A minibinder for a charged site on a PadR domain

Charged side chains, exposed leucines and tyrosines, and accessible backbone lay side by side at this site on a bacterial PadR N-terminal domain protein. Any binder had to cover the nonpolar patches while finding partners for the polar groups it took away from water.

Target sequence: MKLLTRSEEFVLLAVWRLQEDAYSLSIRDMLSEITGYEWSLGSVYTPLERLEKKRLLRSSLSNSTPERGGRKKRIYELTRLGREELLNIRAVEQQMWAGVNDAALAGGLA

The starting design, a 77-residue minibinder: GREEFVEAARELFDRMGIETTEDELNAIYDAYKRFKKEGELTEEAFVRLLTSDDFGFSKKEAASIWRDFKDLFPEFQ

Computed backbone of the complex, before any changes:
């Protein structure tokens, strides 16, 4: 198993958080809002493609749009493998943070 | 021109994960040319276009789409 890039981890999480509304534009918007950094569609599209190739994501065209003015969107969701990988990412991150003294790290900042 | 605009717009909507028709893309080009001629190439005008019955986007979606479409305008001027 290879470590995902930071972008791939963020995209995987965004797809989970967006549930049935996870498509490239909404993912880009969520990541930009949460991280405070400007994300381009290209910076989201590449990780989406790689995660789907790794079978951590799957996608389909949505048919659940409103009758009038509705649009088909390519909706992403986590596969079982994607959910397992996300849990593993969290477990590894928790181990890395376990050695961090939060009080010392924050000392004198507030 | 139109052909380059429509191709670039199609690619952009594809990257957004939004399906569009050729008729819709041509209508966007026609509106773009009109806004440019009238000196009204603005987010407000574009959002009004995309939220119309012809396109049916929400205001939030249209504003987000504008964020990327505004970059196309300099390349085709």
């Amino acid at each position: 198993m290879k470590l995902l890039t930071r972008s791939e981890e963020f995209v995987l999480l965004a797809v989970w958080r967006l549930q049935e509304d996870a498509y490239s534009l909404s993912i880009r918007d969520m990541l930009s809002e949460i991280t405070g950094y400007e994300w381009s569609l290209g910076s989201v599209y590449t990780p989406l493609e790689r995660l789907e190739k790794k079978r951590l994501l799957r996608s389909s065209l949505s048919n659940s749009t409103p009758e009038r003015g509705g649009r088909k969107k390519r909706i992403y969701e986590l596969t079982r493998l994607g959910r397992e990988e996300l849990l593993n990412i969290r477990a590894v991150e928790q181990q890395m943070w376990a050695g961090v003294n939060d009080a010392a790290l924050a000392g004198g900042l507030a | 021109g139109r052909e380059e605009f429509v191709e670039a717009a199609r690619e952009l909507f594809d990257r957004m994960g939004i399906e569009t028709t050729e008729d819709e893309l041509n209508a966007i080009y026609d509106a773009y040319k009109r806004f440019k001629k009238e000196g009204e190439l603005t987010e407000e005008a574009f959002v009004r276009l995309l939220t119309s019955d012809d396109f049916g986007f929400s205001k939030k979606e249209a504003a987000s789409i504008w964020r990327d479409f505004k970059d196309l305008f300099p390349e085709f001027q």

All structures and outcomes here were computed, with binding predicted from a modelled interface and never measured. Each mutant was made from the best design so far and compared with it, and every change was in the binder.

The first mutant was R15N, in helix 1, where the arginine's backbone had hydrogen-bonded to the target's S24. The result was a predicted loss. The mutant could not be placed reliably on the target. Asparagine has the same backbone groups, so its short polar side chain, or its weaker preference for a helix, may have been responsible.

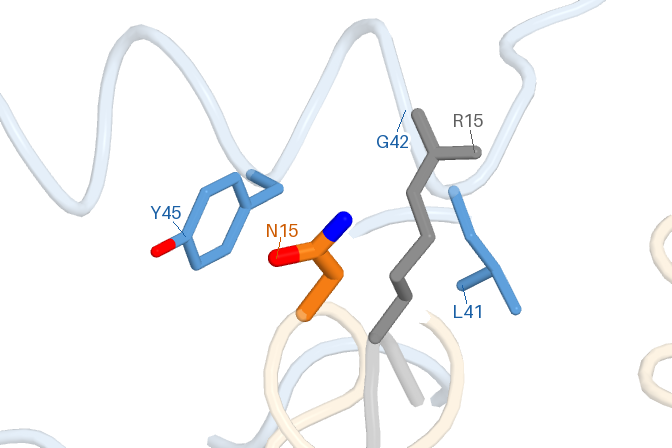
R15N near target L41, G42 and Y45, with the old side chain in gray, the new one in orange and target residues in blue. In every panel, a dashed line is a polar contact in that particular model; the text follows the consensus of the predictions, so the two can differ.

S64V+R67E altered helix 4. S64 had rested on the target's L25 and hydrogen-bonded to its R28 and D29. R67 had lain against the like-charged R28, while forming a salt bridge with target E38 and a hydrogen bond to the backbone of target W39. A predicted loss followed, with no dependable binding geometry. Valine lacks serine's hydroxyl, and glutamate might repel E38, but the two effects could not be separated.

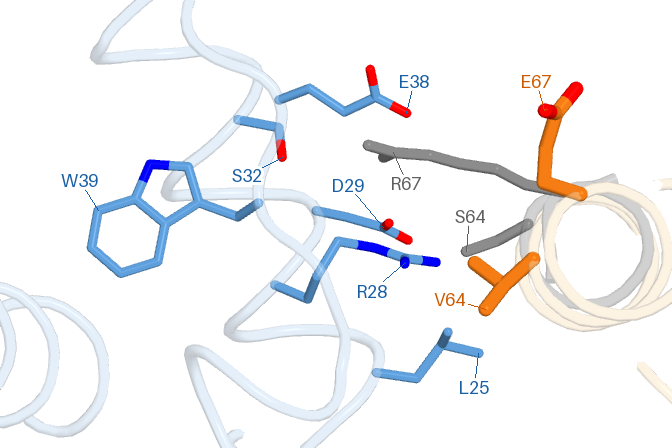
S64V+R67E, laid onto the earlier design's pose, with target L25, R28, D29, S32, E38 and W39.

F55Y added a hydroxyl to a loop residue whose backbone had hydrogen-bonded to the target's R71. Predicted binding stayed about level, and phenylalanine was retained. The tyrosine only grazed target G69 and R71, so the hydroxyl apparently found no useful partner.

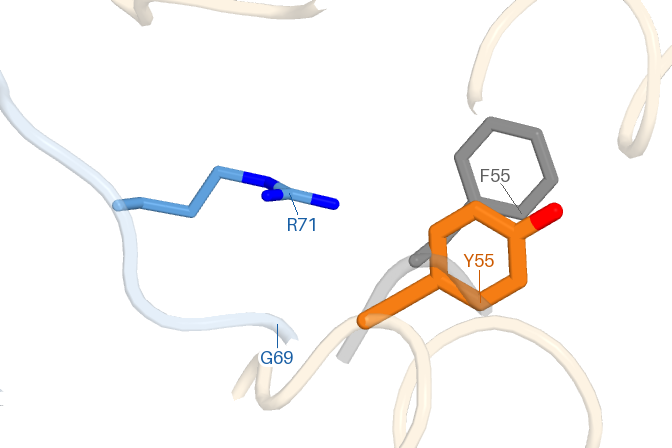
F55Y beside target G69 and R71.

M16Y+R67E paired the charge reversal at position 67 with a change in helix 1. M16 had made backbone-to-backbone hydrogen bonds with the target's S24 and L25, and its side chain had lain against target L25 and L41. This mutant gave a predicted loss, and its position on the target was uncertain. A rigid ring may have crowded the backbone pairing, although R67E, shared with the earlier double mutant, could have explained both results.

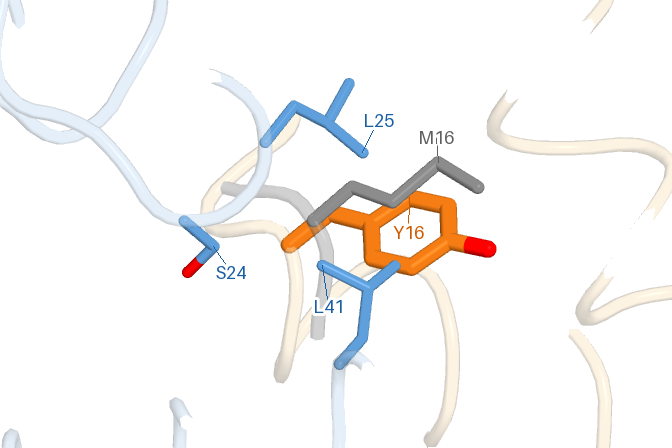
M16Y with target S24, L25 and L41.

M16A+E61D shortened that same methionine along with a helix 4 glutamate, which had hydrogen-bonded to the target's Y23 and formed a salt bridge with its K73. The pair brought a predicted gain and became the best design so far. A16 kept the backbone bond to L25 and the contact with L41. D61 kept both polar interactions and also settled against Y23 and L25. Elsewhere, binder S64 gained a backbone hydrogen bond to target R28, while binder I18 lost contact with Y23. Shorter side chains may have allowed a closer fit around L25, though neither change was tested alone.

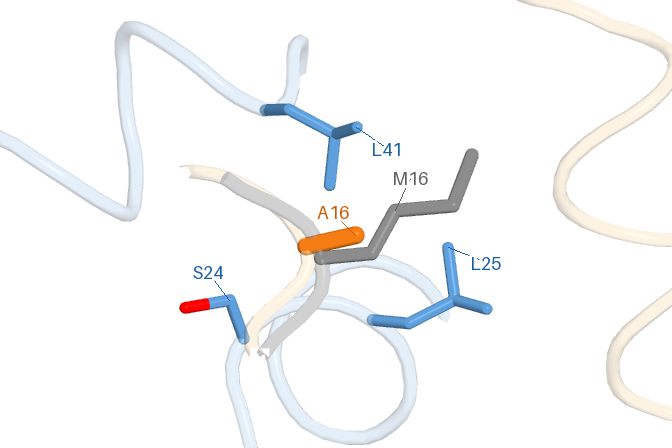
M16A with target S24, L25 and L41.

S64R put a long cation in place of the small serine that touched the target's L25, R28 and D29. It produced a predicted loss. The arginine formed salt bridges with target D21 and D29 and hydrogen-bonded to Y23, but it also came near the target's positive K73. Binder A16 and E19 lost their backbone pairing with target L25 and K72, respectively. The new charge pairs were probably bought at the cost of a shifted fit across the interface.

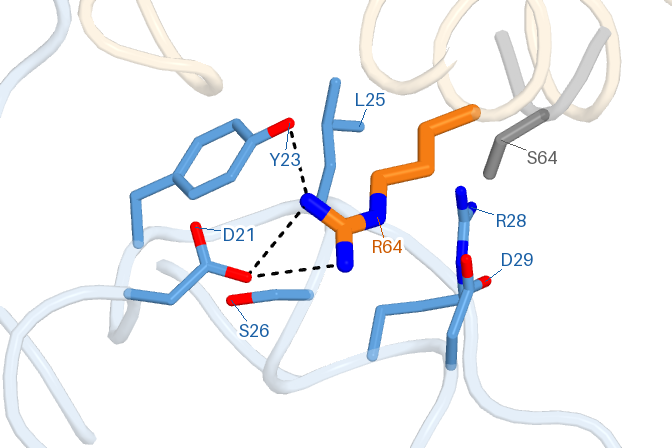
S64R among target D21, Y23, L25, S26, R28 and D29.

In L12R+R15K+D61L, the original L12 had only brushed the target's L41. R15 had bonded to target S24 through its backbone and by now leaned on target Y45, and D61 had engaged target Y23, L25 and K73. The predicted loss was large, and no trustworthy complex emerged. Removing the carboxylate at 61 and placing a charge near L41 were both plausible causes.

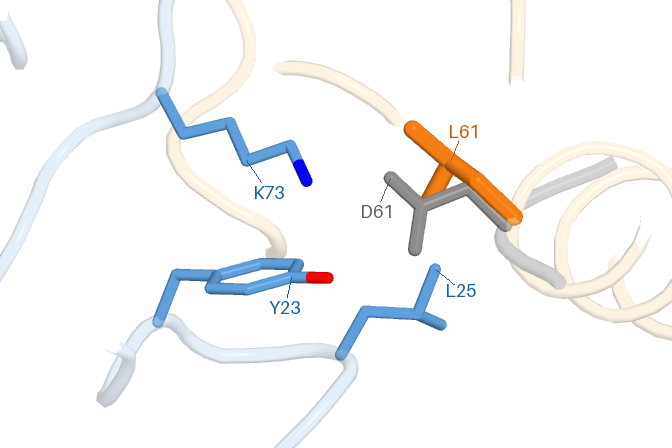
D61L, laid onto the earlier design's pose, with target Y23, L25 and K73.

A16I+E19K+F57L changed the alanine that met the target's L25 and L41, together with two loop residues. E19 had lain along target K72, pairing with its backbone and also bonding to target R71, and F57 had rested against R71. A large predicted loss resulted, again without a reliable placement. A branched side chain might have crowded position 16, and lysine at 19 would have faced a positive stretch of the target, but no single change could be blamed.

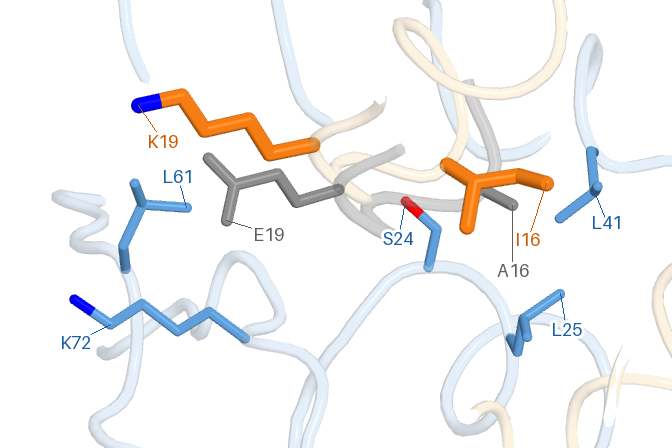
A16I and E19K with target S24, L25, L41, L61 and K72.

I18M+D68Q replaced a loop isoleucine that lay against the target's R71 and a helix 4 aspartate that formed a salt bridge with its R28 and touched its L41. Here the predicted loss was large, and the binding mode was left unresolved. Neutral glutamine could not preserve the salt bridge, and flexible methionine may have supported the loop less well.

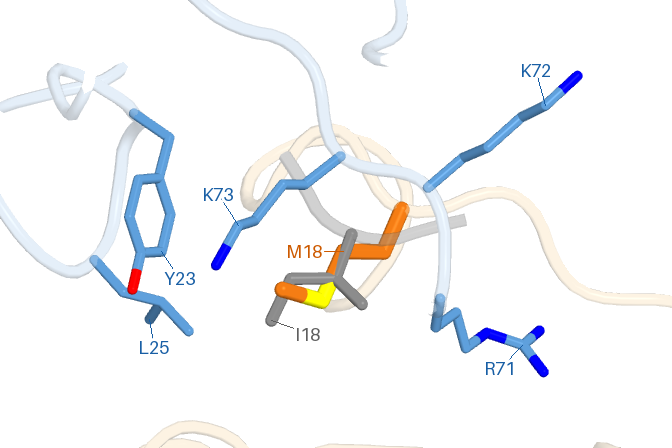
I18M with target Y23, L25, R71, K72 and K73.

R15L exchanged the arginine next to the target's S24 and Y45 for a nonpolar residue. This single change gave a large predicted gain and was carried forward. Leucine kept the backbone bond to S24 and the contact with Y45, and binder I18 regained its contact with target Y23. Since the partners at position 15 were the same, the explanation probably lay in the side chain's character. Leucine favors a helix and can cover an aromatic ring without taking a polar group out of water, which would also fit the earlier result with asparagine.

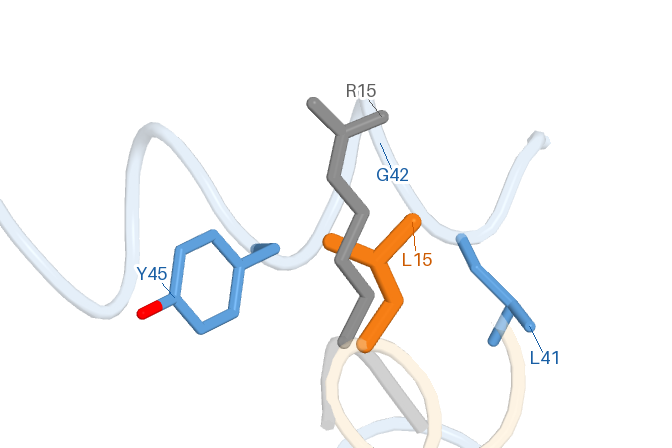
R15L near target L41, G42 and Y45.

D14F+T20V+F55L came next. D14, in helix 1, had made no lasting contact with the target, the loop residue T20 had barely reached target R71, and F55 had bonded to R71 through its backbone. The outcome was a predicted gain, and all three changes were kept. F14 now lay against target Y45, while V20 and L55 behaved much like their predecessors. Extra nonpolar cover for Y45 was the likeliest reason, although F14 was never tested by itself.

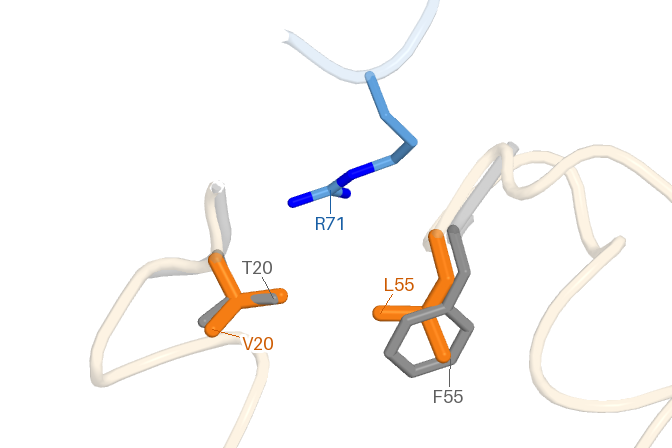
F55L and T20V beside target R71.

S58A removed a hydroxyl from a loop position with no persistent target contact. Predicted binding was essentially unchanged, so serine stayed. The alanine just skimmed target G69, suggesting that this position at the rim contributed little with either residue.

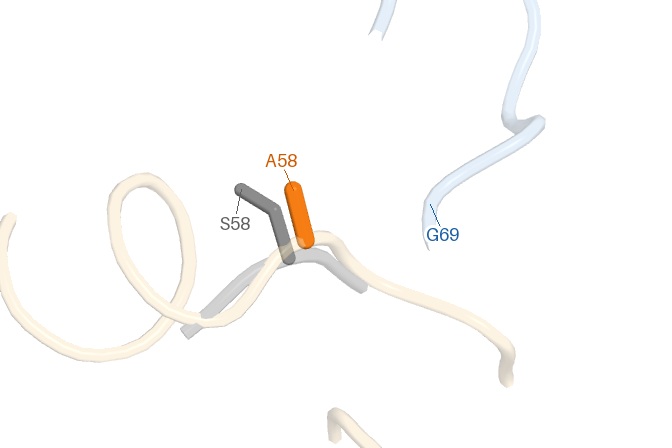
S58A beside target G69.

D68E lengthened the acid that paired with the target's R28 and touched its L41. There was no clear predicted gain or loss, and the change was not adopted. Glutamate preserved both interactions. Binder I65 came to rest on target L25, but binder L12 lost L41 and binder S64 lost its hydrogen bonding to R28. The small rearrangements seemed to cancel, with the charge pair tolerating either length.

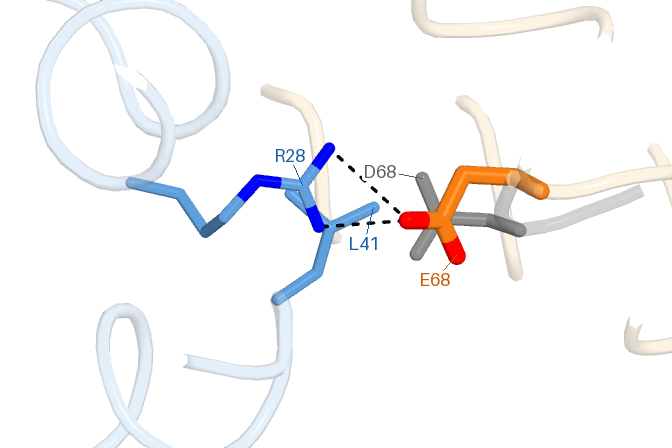
D68E with target R28 and L41.

L15R restored the original arginine where leucine had been bonding to the target's S24 and covering its Y45. The reversal led to a predicted loss. The backbone bond survived, but the contact with Y45 did not, and binder R67 sat close to the like-charged target R28. Leucine was thus favored over arginine in two different backgrounds, consistent with a preference for a nonpolar side chain here.

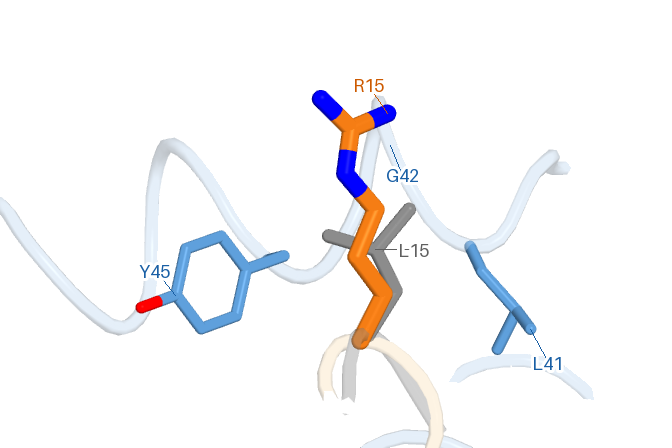
L15R near target L41, G42 and Y45.

L12F+I65Y introduced two aromatic rings. L12 had by this stage been resting against the target's L41, and I65, in helix 4, had lightly touched its L25. The mutant showed a large predicted loss. Both rings made contact with those leucines, yet binder A16 lost L41 and its backbone bond to L25, and binder E19 lost its backbone pairing with target K72. As with S64R, added bulk appeared to have pushed the paired backbones apart.

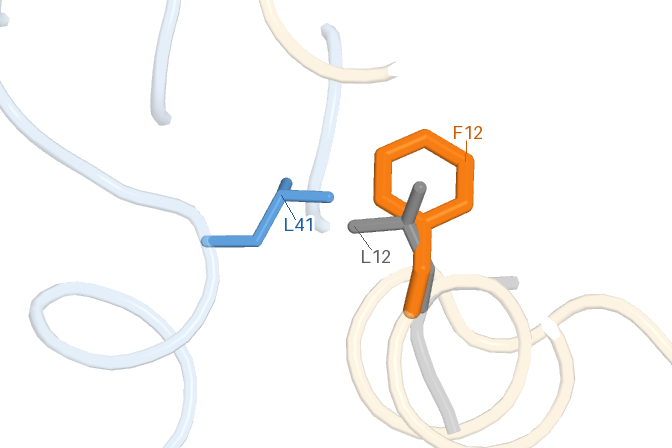
L12F against target L41.

R34E+K60R+D68E combined the longer acid facing the target's R28 and L41 with two peripheral changes. R34, in helix 2, had had no regular target partner, and K60, in helix 4, had only just reached target D21. Together they gave a predicted loss. Neither E34 nor R60 held a target contact, while E68 kept its salt bridge and added a hydrogen bond to the backbone of L41. Binder A16 and I65 gained contact with target L25, and binder L12 lost L41. D68E alone had been neutral, which pointed to the other changes or the combination, but the contacts did not explain the loss.

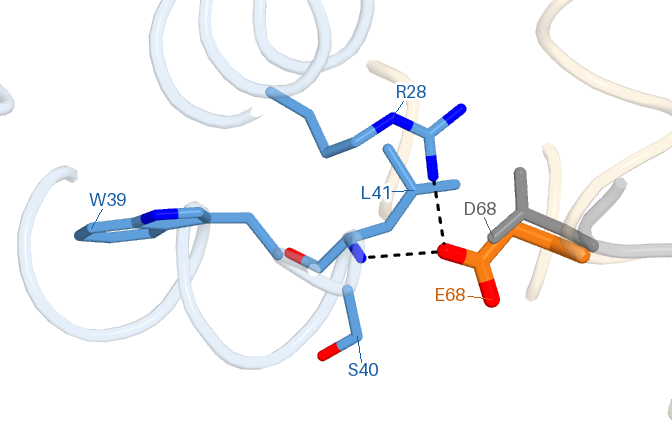
D68E with target R28, W39, S40 and L41.

The best design overall carried D14F+R15L+M16A+T20V+F55L+E61D. It showed a large predicted gain over the start, and its interface was modelled with confidence.

Final sequence: GREEFVEAARELFFLAGIEVTEDELNAIYDAYKRFKKEGELTEEAFVRLLTSDDLGFSKKDAASIWRDFKDLFPEFQ

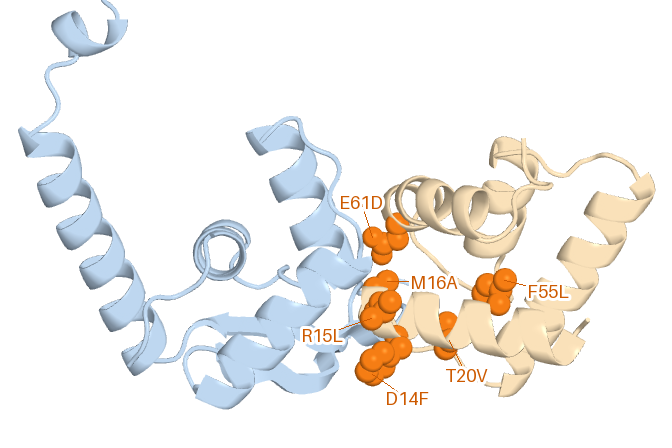
The whole final complex, with the target in pale blue, the binder in pale orange and the side chains that differ from the start as orange spheres.

The predictions favored a binder whose backbone lay close to the target, with positions 15, 16, 17 and 19 hydrogen-bonded to target S24, L25, R74 and K72, respectively. Around this core they favored leucine at 15 against the target's Y45 and, with less certainty, phenylalanine at 14 and a small residue at 16. Binder L12 covered target L41, while binder I18 and F57 lay against target R71.

The preferred polar arrangement was a small hydrogen-bonding serine at 64 and acids facing the target's cations: aspartate at 61 for K73, and either aspartate or glutamate at 68 for R28. Binder E24 and D53, never varied, paired with target R71 and R68. The predictions argued against arginine or asparagine at 15, arginine at 64, and aromatic rings at 12 and 65 together. Mutants that removed the acid at 19, 61 or 68, enlarged 16 or reversed the charge at 67 also fared poorly, though always alongside other changes. Above all, they disfavored new side-chain contacts that came at the expense of the backbone pairing.